# Designing a nanobody against EthD

The target is the ethyl tert-butyl ether degradation protein EthD, from Alphaproteobacteria.

Target sequence: MGLYTYVAFICPTPGREEEFDHWYDTVHMPDVARMPGVVSARRFHIERIKTKDWEPPAWRSMAIYELETDDPEITLAAIREASGTDIMPLSDAMTKDGMLTIVGRPTASIG

Starting nanobody, numbered sequentially along the chain: DVQLQASGGGSVQAGGSLRLSCVASQNLSEFTLVGWYRQVPGSQRERVALIFIDKTSYAGSVEGRFTISRDNAKNSIYLQMNNLKPEDSAVYYCRAIGRRDYWGQGTQVTVSS

This is the structural model for those sequences.
């Protein structure tokens, strides 16, 4: 059993940001949080992106899920199987173009 | 570890029915996502039906014909397959995802025209 952090950077469909925020906070994040291994969830409005020499996707939203699992691929498989089905319905207020997902294993901390 | 034992496959004529069973060796209630998949030789395994908590989902090709259910008291997952078609012929695998991700060994379904 180990701890992992799953991060998603997401682009709302342009012009539908309020619809995205409402749907994500009331439908999608709860659906993901119920997946095996997910112990907490937080969403952030991205205030600033800084890159050195490339143009990032218009990520306006970041979701962070803390996982407690023997293998984070178990959680990712469950999300993949459920996503876009009646189990985890998706909204047209979210675009998958430019979506970035990351899994990290915490190794150090301060504070 | 949990073992999943699938059974109930066999040969049937088109239009017929079969009921697949998958028995977990312990504690099926610990698996929030369970399902049935199928595979034709030379192809990727495809999702047929899922149960997540109180929700179900079906592949479009089987919706209205197949029904997935689970009985936690019997540690069992079922797939009722009605109005079978030759294209439903495949090896069917059950899967249970919770703290671990387990697959059954498969049961052959053959539908003749």
């Amino acid at each position: 059993m180990g701890l992992y952090t799953y991060v998603a950077f997401i682009c709302p469909t342009p012009g539908r940001e309020e619809e995205f925020d409402h749907w994500y906070d009331t439908v999608h994040m709860p659906d993901v949080a119920r997946m095996p291994g997910v112990v907490s969830a937080r969403r952030f409005h991205i205030e600033r992106i800084k890159t050195k020499d490339w143009e990032p996707p218009a990520w306006r939203s970041m979701a962070i899920y803390e996982l407690e699992t023997d293998d984070p691929e178990i959680t990712l498989a469950a999300i993949r199987e459920a996503s876009g089905t009646d189990i985890m319905p998706l909204s047209d207020a979210m675009t998958k173009d430019g979506m970035l997902t990351i899994v990290g294993r915490p190794t150090a901390s301060i504070g | 570890d949990v073992q999943l034992q699938a059974s109930g496959g066999g040969s049937v004529q088109a239009g017929g029915s079969l009921r697949l069973s998958c028995v977990a060796s312990q504690n099926l209630s610990e698996f929030t996502l369970v399902g049935w998949y199928r595979q034709v030789p030379g192809s990727q395994r495809e999702r047929v039906a899922l149960i997540f908590i109180d929700k179900t989902s079906y592949a479009g090709s089987v919706e209205g014909r197949f029904t997935i259910s689970r009985d936690n008291a019997k540690n069992s997952i079922y797939l009722q397959m009605n109005n079978l078609k030759p294209e439903d012929s495949a090896v069917y695998y059950c899967r249970a995802i919770g703290r671990r991700d387990y697959w059954g060994q498969g049961t052959q379904v053959t539908v003749s025209s």

All structures and binding outcomes here are computed predictions, not assay results.

## CDR3 and CDR1 near the target's Ala78

Trial 1. What happens when the binder's Ile97, in CDR3, is mutated to Thr?

Result: Predicted binding is far weaker than for the starting design, which remains the reference, the best design so far. Ile97 rests against the target's helical Ala78, while the variant cannot be placed with confidence. Threonine is smaller and polar, so it probably suits this nonpolar spot poorly.

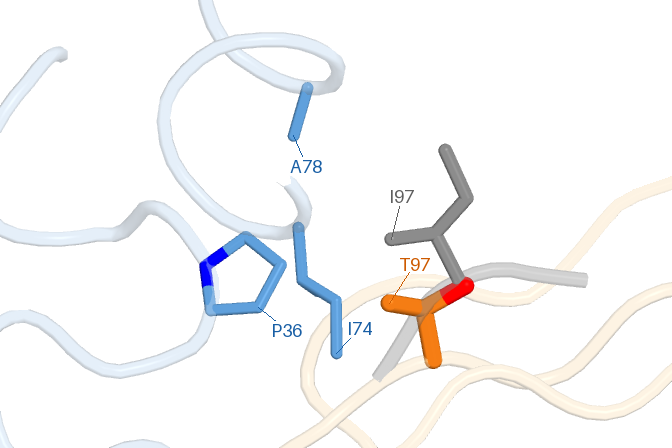
Ile97 to Thr near Pro36, Ile74 and Ala78, with the old side chain gray, the new one orange and target residues blue. Dashes in these pictures mark polar contacts in a single prediction; some don't hold up in repeat predictions, and the text doesn't count them.

Trial 2. How does Gly98 to Arg, also in CDR3, fare?

Result: The variant comes out far behind in the prediction, with no reliable binding geometry. Gly98 only grazes the target's Pro36 and Ile74. Arginine may be too bulky here, or the loop may need glycine's flexibility.

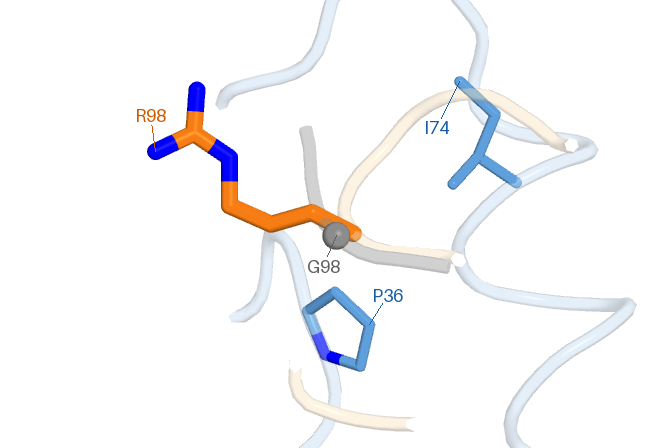
Gly98 to Arg beside Pro36 and Ile74, with the variant laid onto the reference's pose.

Trial 3. What does Leu33 to Val do in CDR1?

Result: The modelled interaction gets much weaker, and the binder's placement becomes uncertain. Leu33 also leans on the target's Ala78. Valine is still hydrophobic but shorter, which suggests that reach matters.

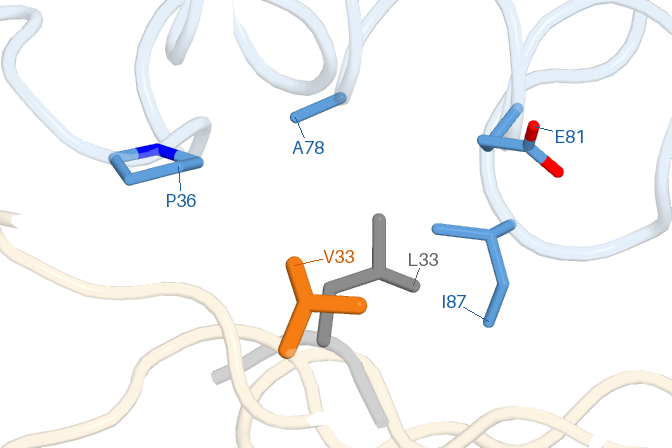
Leu33 to Val near Pro36, Ala78, Glu81 and Ile87.

## CDR2 around the target's Arg34 and Ile87

Trial 4. What follows from Lys55 to Leu in CDR2?

Result: Predicted binding is about unchanged, so the reference stays. Leucine keeps lysine's contact with the target's Ile87 and removes a positive charge near its Arg34. However, the binder's Ile53 loses touch with Arg34, and the effects may cancel.

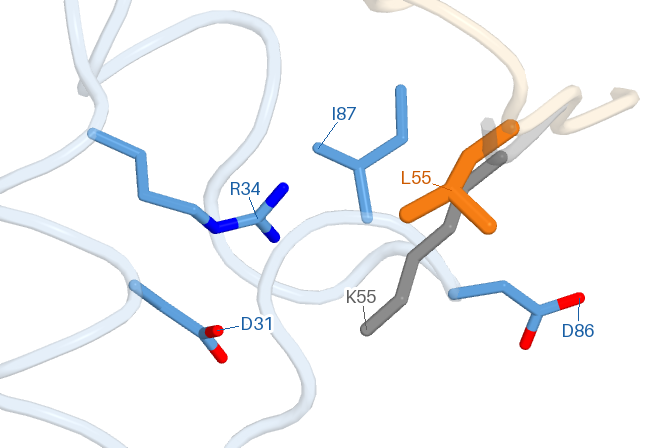
Lys55 to Leu near Asp31, Arg34, Asp86 and Ile87.

Trial 5. How do Phe52 to Leu and Ser57 to Asp perform together in CDR2?

Result: The pair comes out ahead in the prediction and becomes the reference. Leu52 covers the same target residues as phenylalanine: Arg34, Met35 and Ile87. Where serine touches only Ile87, Asp57 lies along the target's loop from Thr85 to Ile87 and hydrogen-bonds to the backbone of Asp86. The binder's Leu33 also reaches the target's Pro36.

These gains may outweigh having the binder's Asp57 and Glu63 near the like-charged Asp86, but neither mutation can be credited alone.

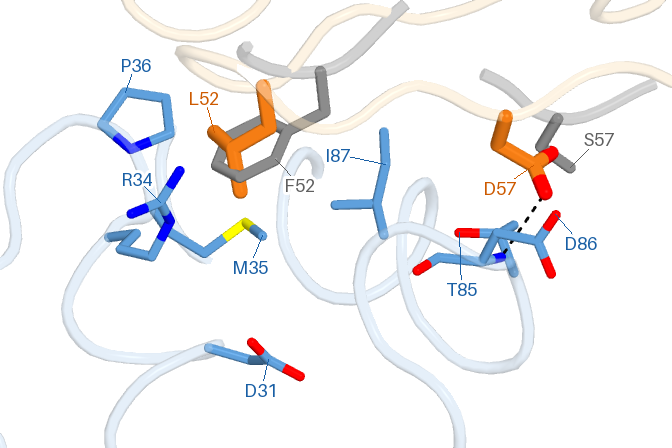
Phe52 to Leu and Ser57 to Asp among Asp31, Arg34, Met35, Pro36, Thr85, Asp86 and Ile87.

Trial 6. What is the effect of Asp57 to Tyr?

Result: By the model, this variant is less likely to bind, and Asp57 stays. Tyrosine touches the target's Thr85 and Ile87 but gives up Asp86 and the backbone hydrogen bond. Elsewhere, the binder's Leu33 leaves Pro36 while its Arg100 meets Ile74. The ring apparently cannot replace the polar contact.

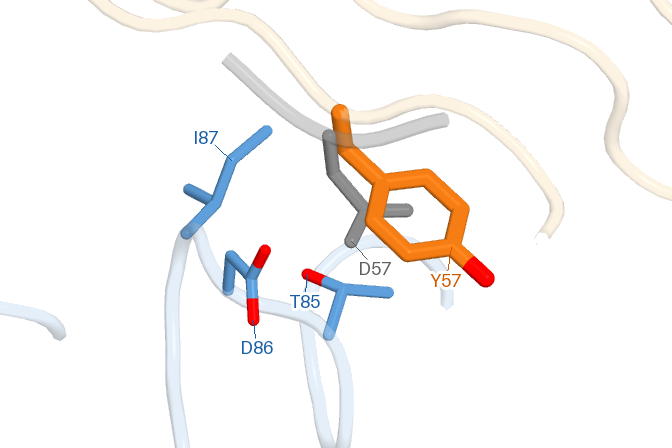
Asp57 to Tyr beside Thr85, Asp86 and Ile87.

Trial 7. What about Leu52 to Tyr with Thr56 to Leu?

Result: The pair is far inferior by the score and yields no trustworthy complex. In the reference, Leu52 sits against the target's Arg34, Met35 and Ile87, while Thr56 scarcely meets Asp86 and Ile87. Two larger side chains may disturb CDR2, though this trial cannot separate their effects.

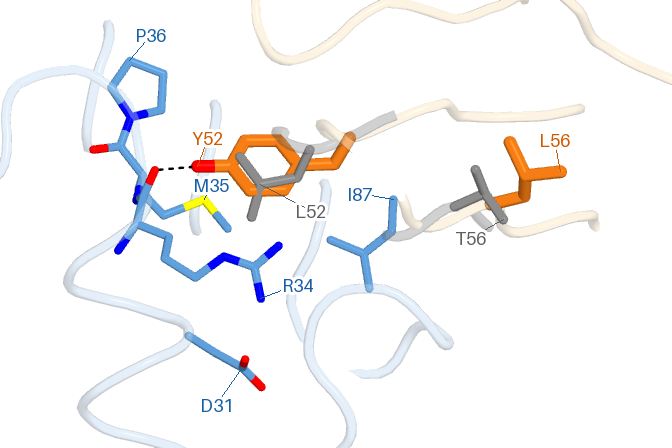
Leu52 to Tyr and Thr56 to Leu near Asp31, Arg34, Met35, Pro36 and Ile87.

Trial 8. How does the model treat Leu50 to Phe in CDR2?

Result: Predicted binding is weaker, so Leu50 remains. Like leucine, phenylalanine touches the target's Ile87. It also lies against Glu81, and the binder's Arg100 gains packing with Asp70. These contacts do not explain the decline.

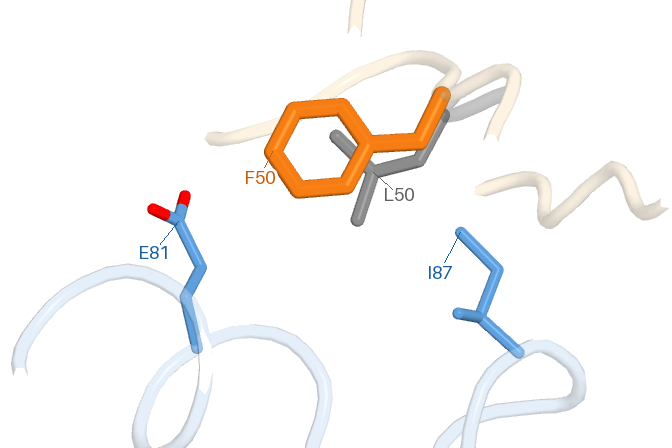
Leu50 to Phe beside Glu81 and Ile87.

Trial 9. What comes of Leu33 to Phe with Asp57 to Thr?

Result: The variant is level with the reference in the prediction and is not adopted. Phe33 keeps the target's Pro36 and Ala78 and adds Met35. Thr57 keeps Thr85 and Ile87 but loses the hydrogen bond to Asp86. The binder's framework Arg47 also loses its salt bridge to Glu81, while its Arg100 packs against Asp70. Extra hydrophobic contact may offset the polar losses.

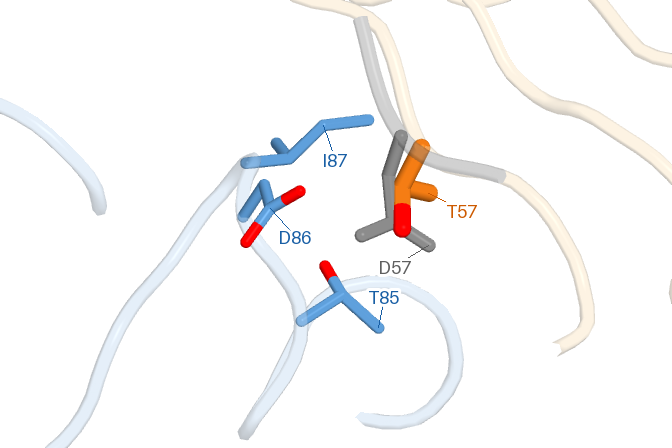
Asp57 to Thr beside Thr85, Asp86 and Ile87.

Trial 10. How does Asp57 to Asn compare?

Result: The modelled interaction gets weaker, and the reference holds. Asparagine has nearly aspartate's shape, still touches the target's Thr85 and Ile87, and removes the repulsion with Asp86. Yet the backbone hydrogen bond disappears, as does the contact of the binder's Leu33 with Pro36. A carboxylate is the stronger hydrogen-bond acceptor, which may matter more than the nearby like charge.

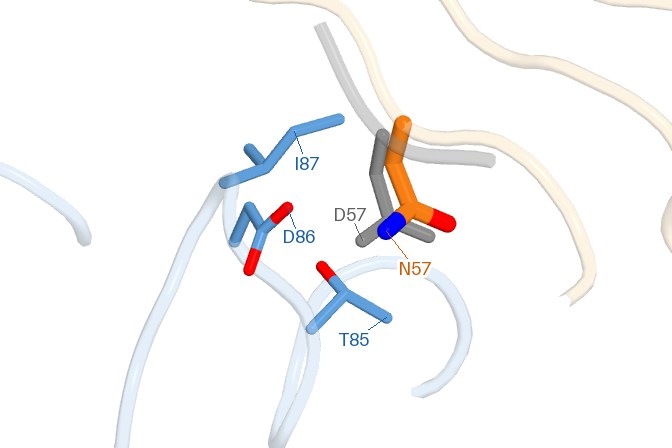
Asp57 to Asn beside Thr85, Asp86 and Ile87.

Trial 11. What happens with Leu52 to Glu plus Gly98 to Pro?

Result: This variant is much less likely to bind, by the model, which finds no dependable placement. Glutamate could in principle pair with the target's Arg34, but brings charge to where leucine covers Met35 and Ile87. Proline restricts the CDR3 backbone where glycine skims Pro36 and Ile74. Either mutation could be responsible.

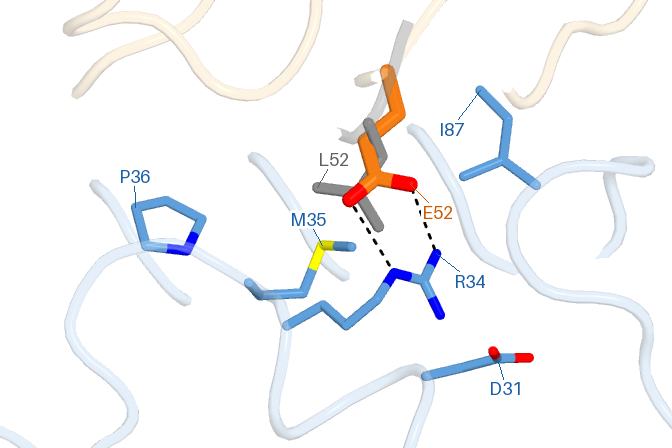
Leu52 to Glu near Asp31, Arg34, Met35, Pro36 and Ile87.

Trial 12. What does Leu52 to Tyr do alone?

Result: It comes out behind in the prediction, so Leu52 stays. Tyrosine keeps leucine's partners and adds a hydrogen bond to the backbone of the target's Arg34. However, the binder's Leu33 parts from Pro36 and its Ile53 from Arg34, so the new bond may cost some neighboring fit. The decline is smaller than in trial 7, suggesting that Leu56 adds harm there.

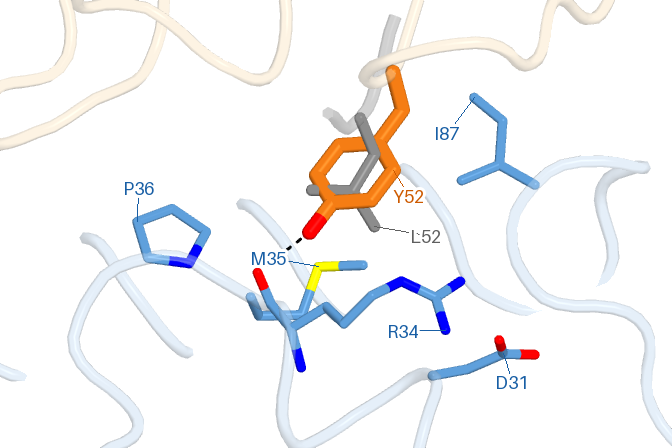
Leu52 to Tyr among Asp31, Arg34, Met35, Pro36 and Ile87.

## Contacts with the target's loops and Ile74–Ala78 helix

Trial 13. What follows from Arg99 to Thr in CDR3?

Result: Predicted binding hardly moves, and Arg99 is retained. Both side chains touch the target's Met1, and the binder's Arg100 gains packing with Asp70. In this setting, arginine's length and charge seem dispensable.

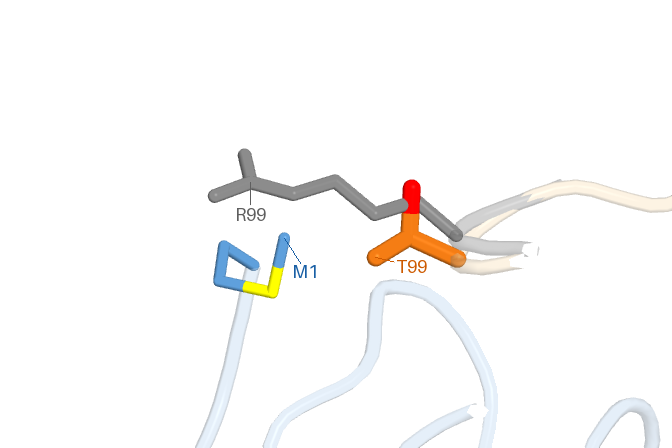
Arg99 to Thr beside Met1.

Trial 14. How does Asp57 to Arg fare back in CDR2?

Result: It is far inferior by the score and is discarded. Although opposite in charge to the target's Asp86, arginine touches only Thr85, and the backbone hydrogen bond is gone. The binder's Leu50 leaves Ile87, and its Lys55 loses a salt bridge to Asp31. Its Leu33 trades Pro36 for Glu81, and Leu52 reaches Ala82. The long side chain seems to shift the whole binder.

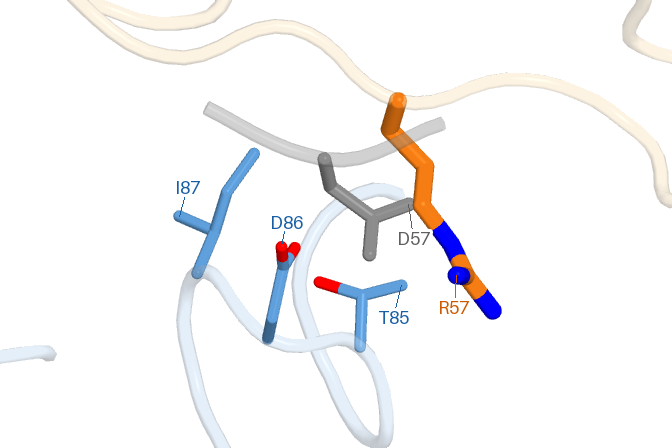
Arg57 in place of Asp57, beside Thr85, Asp86 and Ile87.

Trial 15. What is the effect of Ile97 to Met in CDR3?

Result: Predicted binding is stronger, and this variant becomes the reference. In the preceding reference Ile97 touches the target's Pro36, whereas methionine lies across Ala77 and Ala78, although the binder's Leu52 loses Met35. A long, flexible, nonpolar side chain plausibly fits the flat surface left by two alanines, consistent with threonine's poor showing.

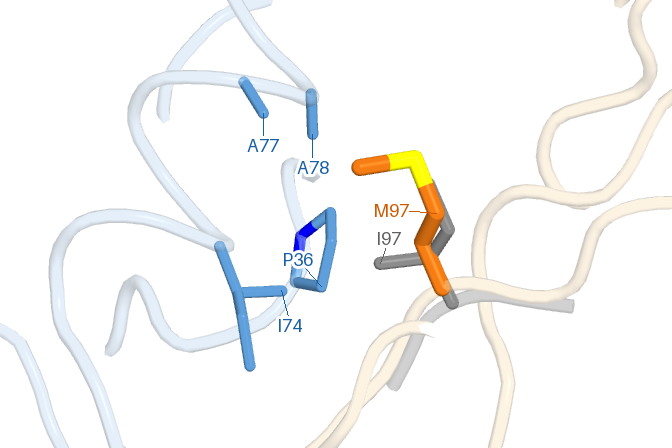
Ile97 to Met near Pro36, Ile74, Ala77 and Ala78.

Trial 16. What does Arg100 to Phe do in CDR3?

Result: The variant comes out ahead in the prediction and becomes the reference. Arginine's salt bridge to the target's Asp70 is lost, and phenylalanine only brushes Asp70 and Ile74. The binder's Leu52 regains Met35, while its Leu50 lets go of Glu81 and its Asp57 of Ile87. The contacts do not clearly explain the gain, though Arg99 pairs with Asp70 in this design and may make Arg100 unnecessary.

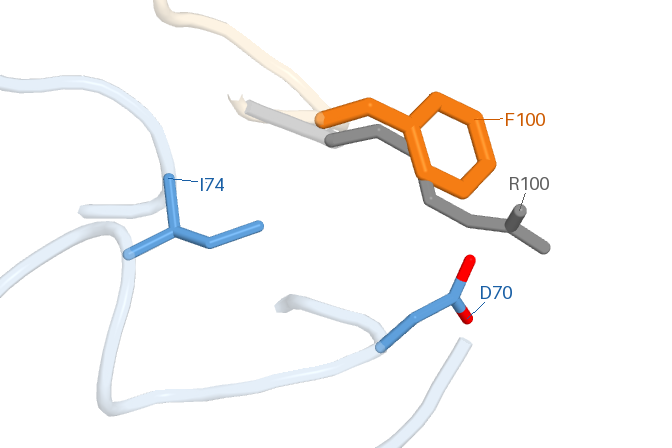
Arg100 to Phe near Asp70 and Ile74.

## The interface as a whole

The best design carries Phe52 to Leu, Ser57 to Asp, Ile97 to Met and Arg100 to Phe. Its predicted binding is far stronger than the starting design's, and its interface is modelled with confidence.

Final sequence: DVQLQASGGGSVQAGGSLRLSCVASQNLSEFTLVGWYRQVPGSQRERVALILIDKTDYAGSVEGRFTISRDNAKNSIYLQMNNLKPEDSAVYYCRAMGRFDYWGQGTQVTVSS

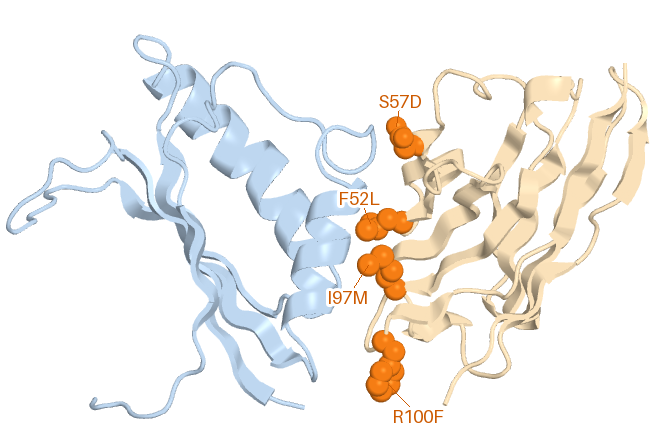
The final complex, with the target pale blue, the binder pale orange and the mutated side chains as orange spheres.

The predictions favor hydrophobic side chains with enough reach for the target's Ala77 and Ala78: Met at binder position 97, and Leu, or possibly Phe, at 33. Around the target's Ile87, they favor Leu at 50 and 52 and Asp at 57, bonded to the backbone of Asp86.

The binder's Tyr37, Arg47 and Arg95 hold the target's Glu81 through hydrogen bonds and salt bridges, though none is tested by mutation. Positions 55 and 99 appear tolerant, and Phe is preferred to Arg at 100.

The predictions disfavor Val at 33, Thr at 97, Phe at 50, Tyr at 52 and both tested replacements of Gly98, the proline tried only in a pair. At 57 they disfavor Asn, Tyr and especially Arg, even though the target's neighboring Asp86 is negative.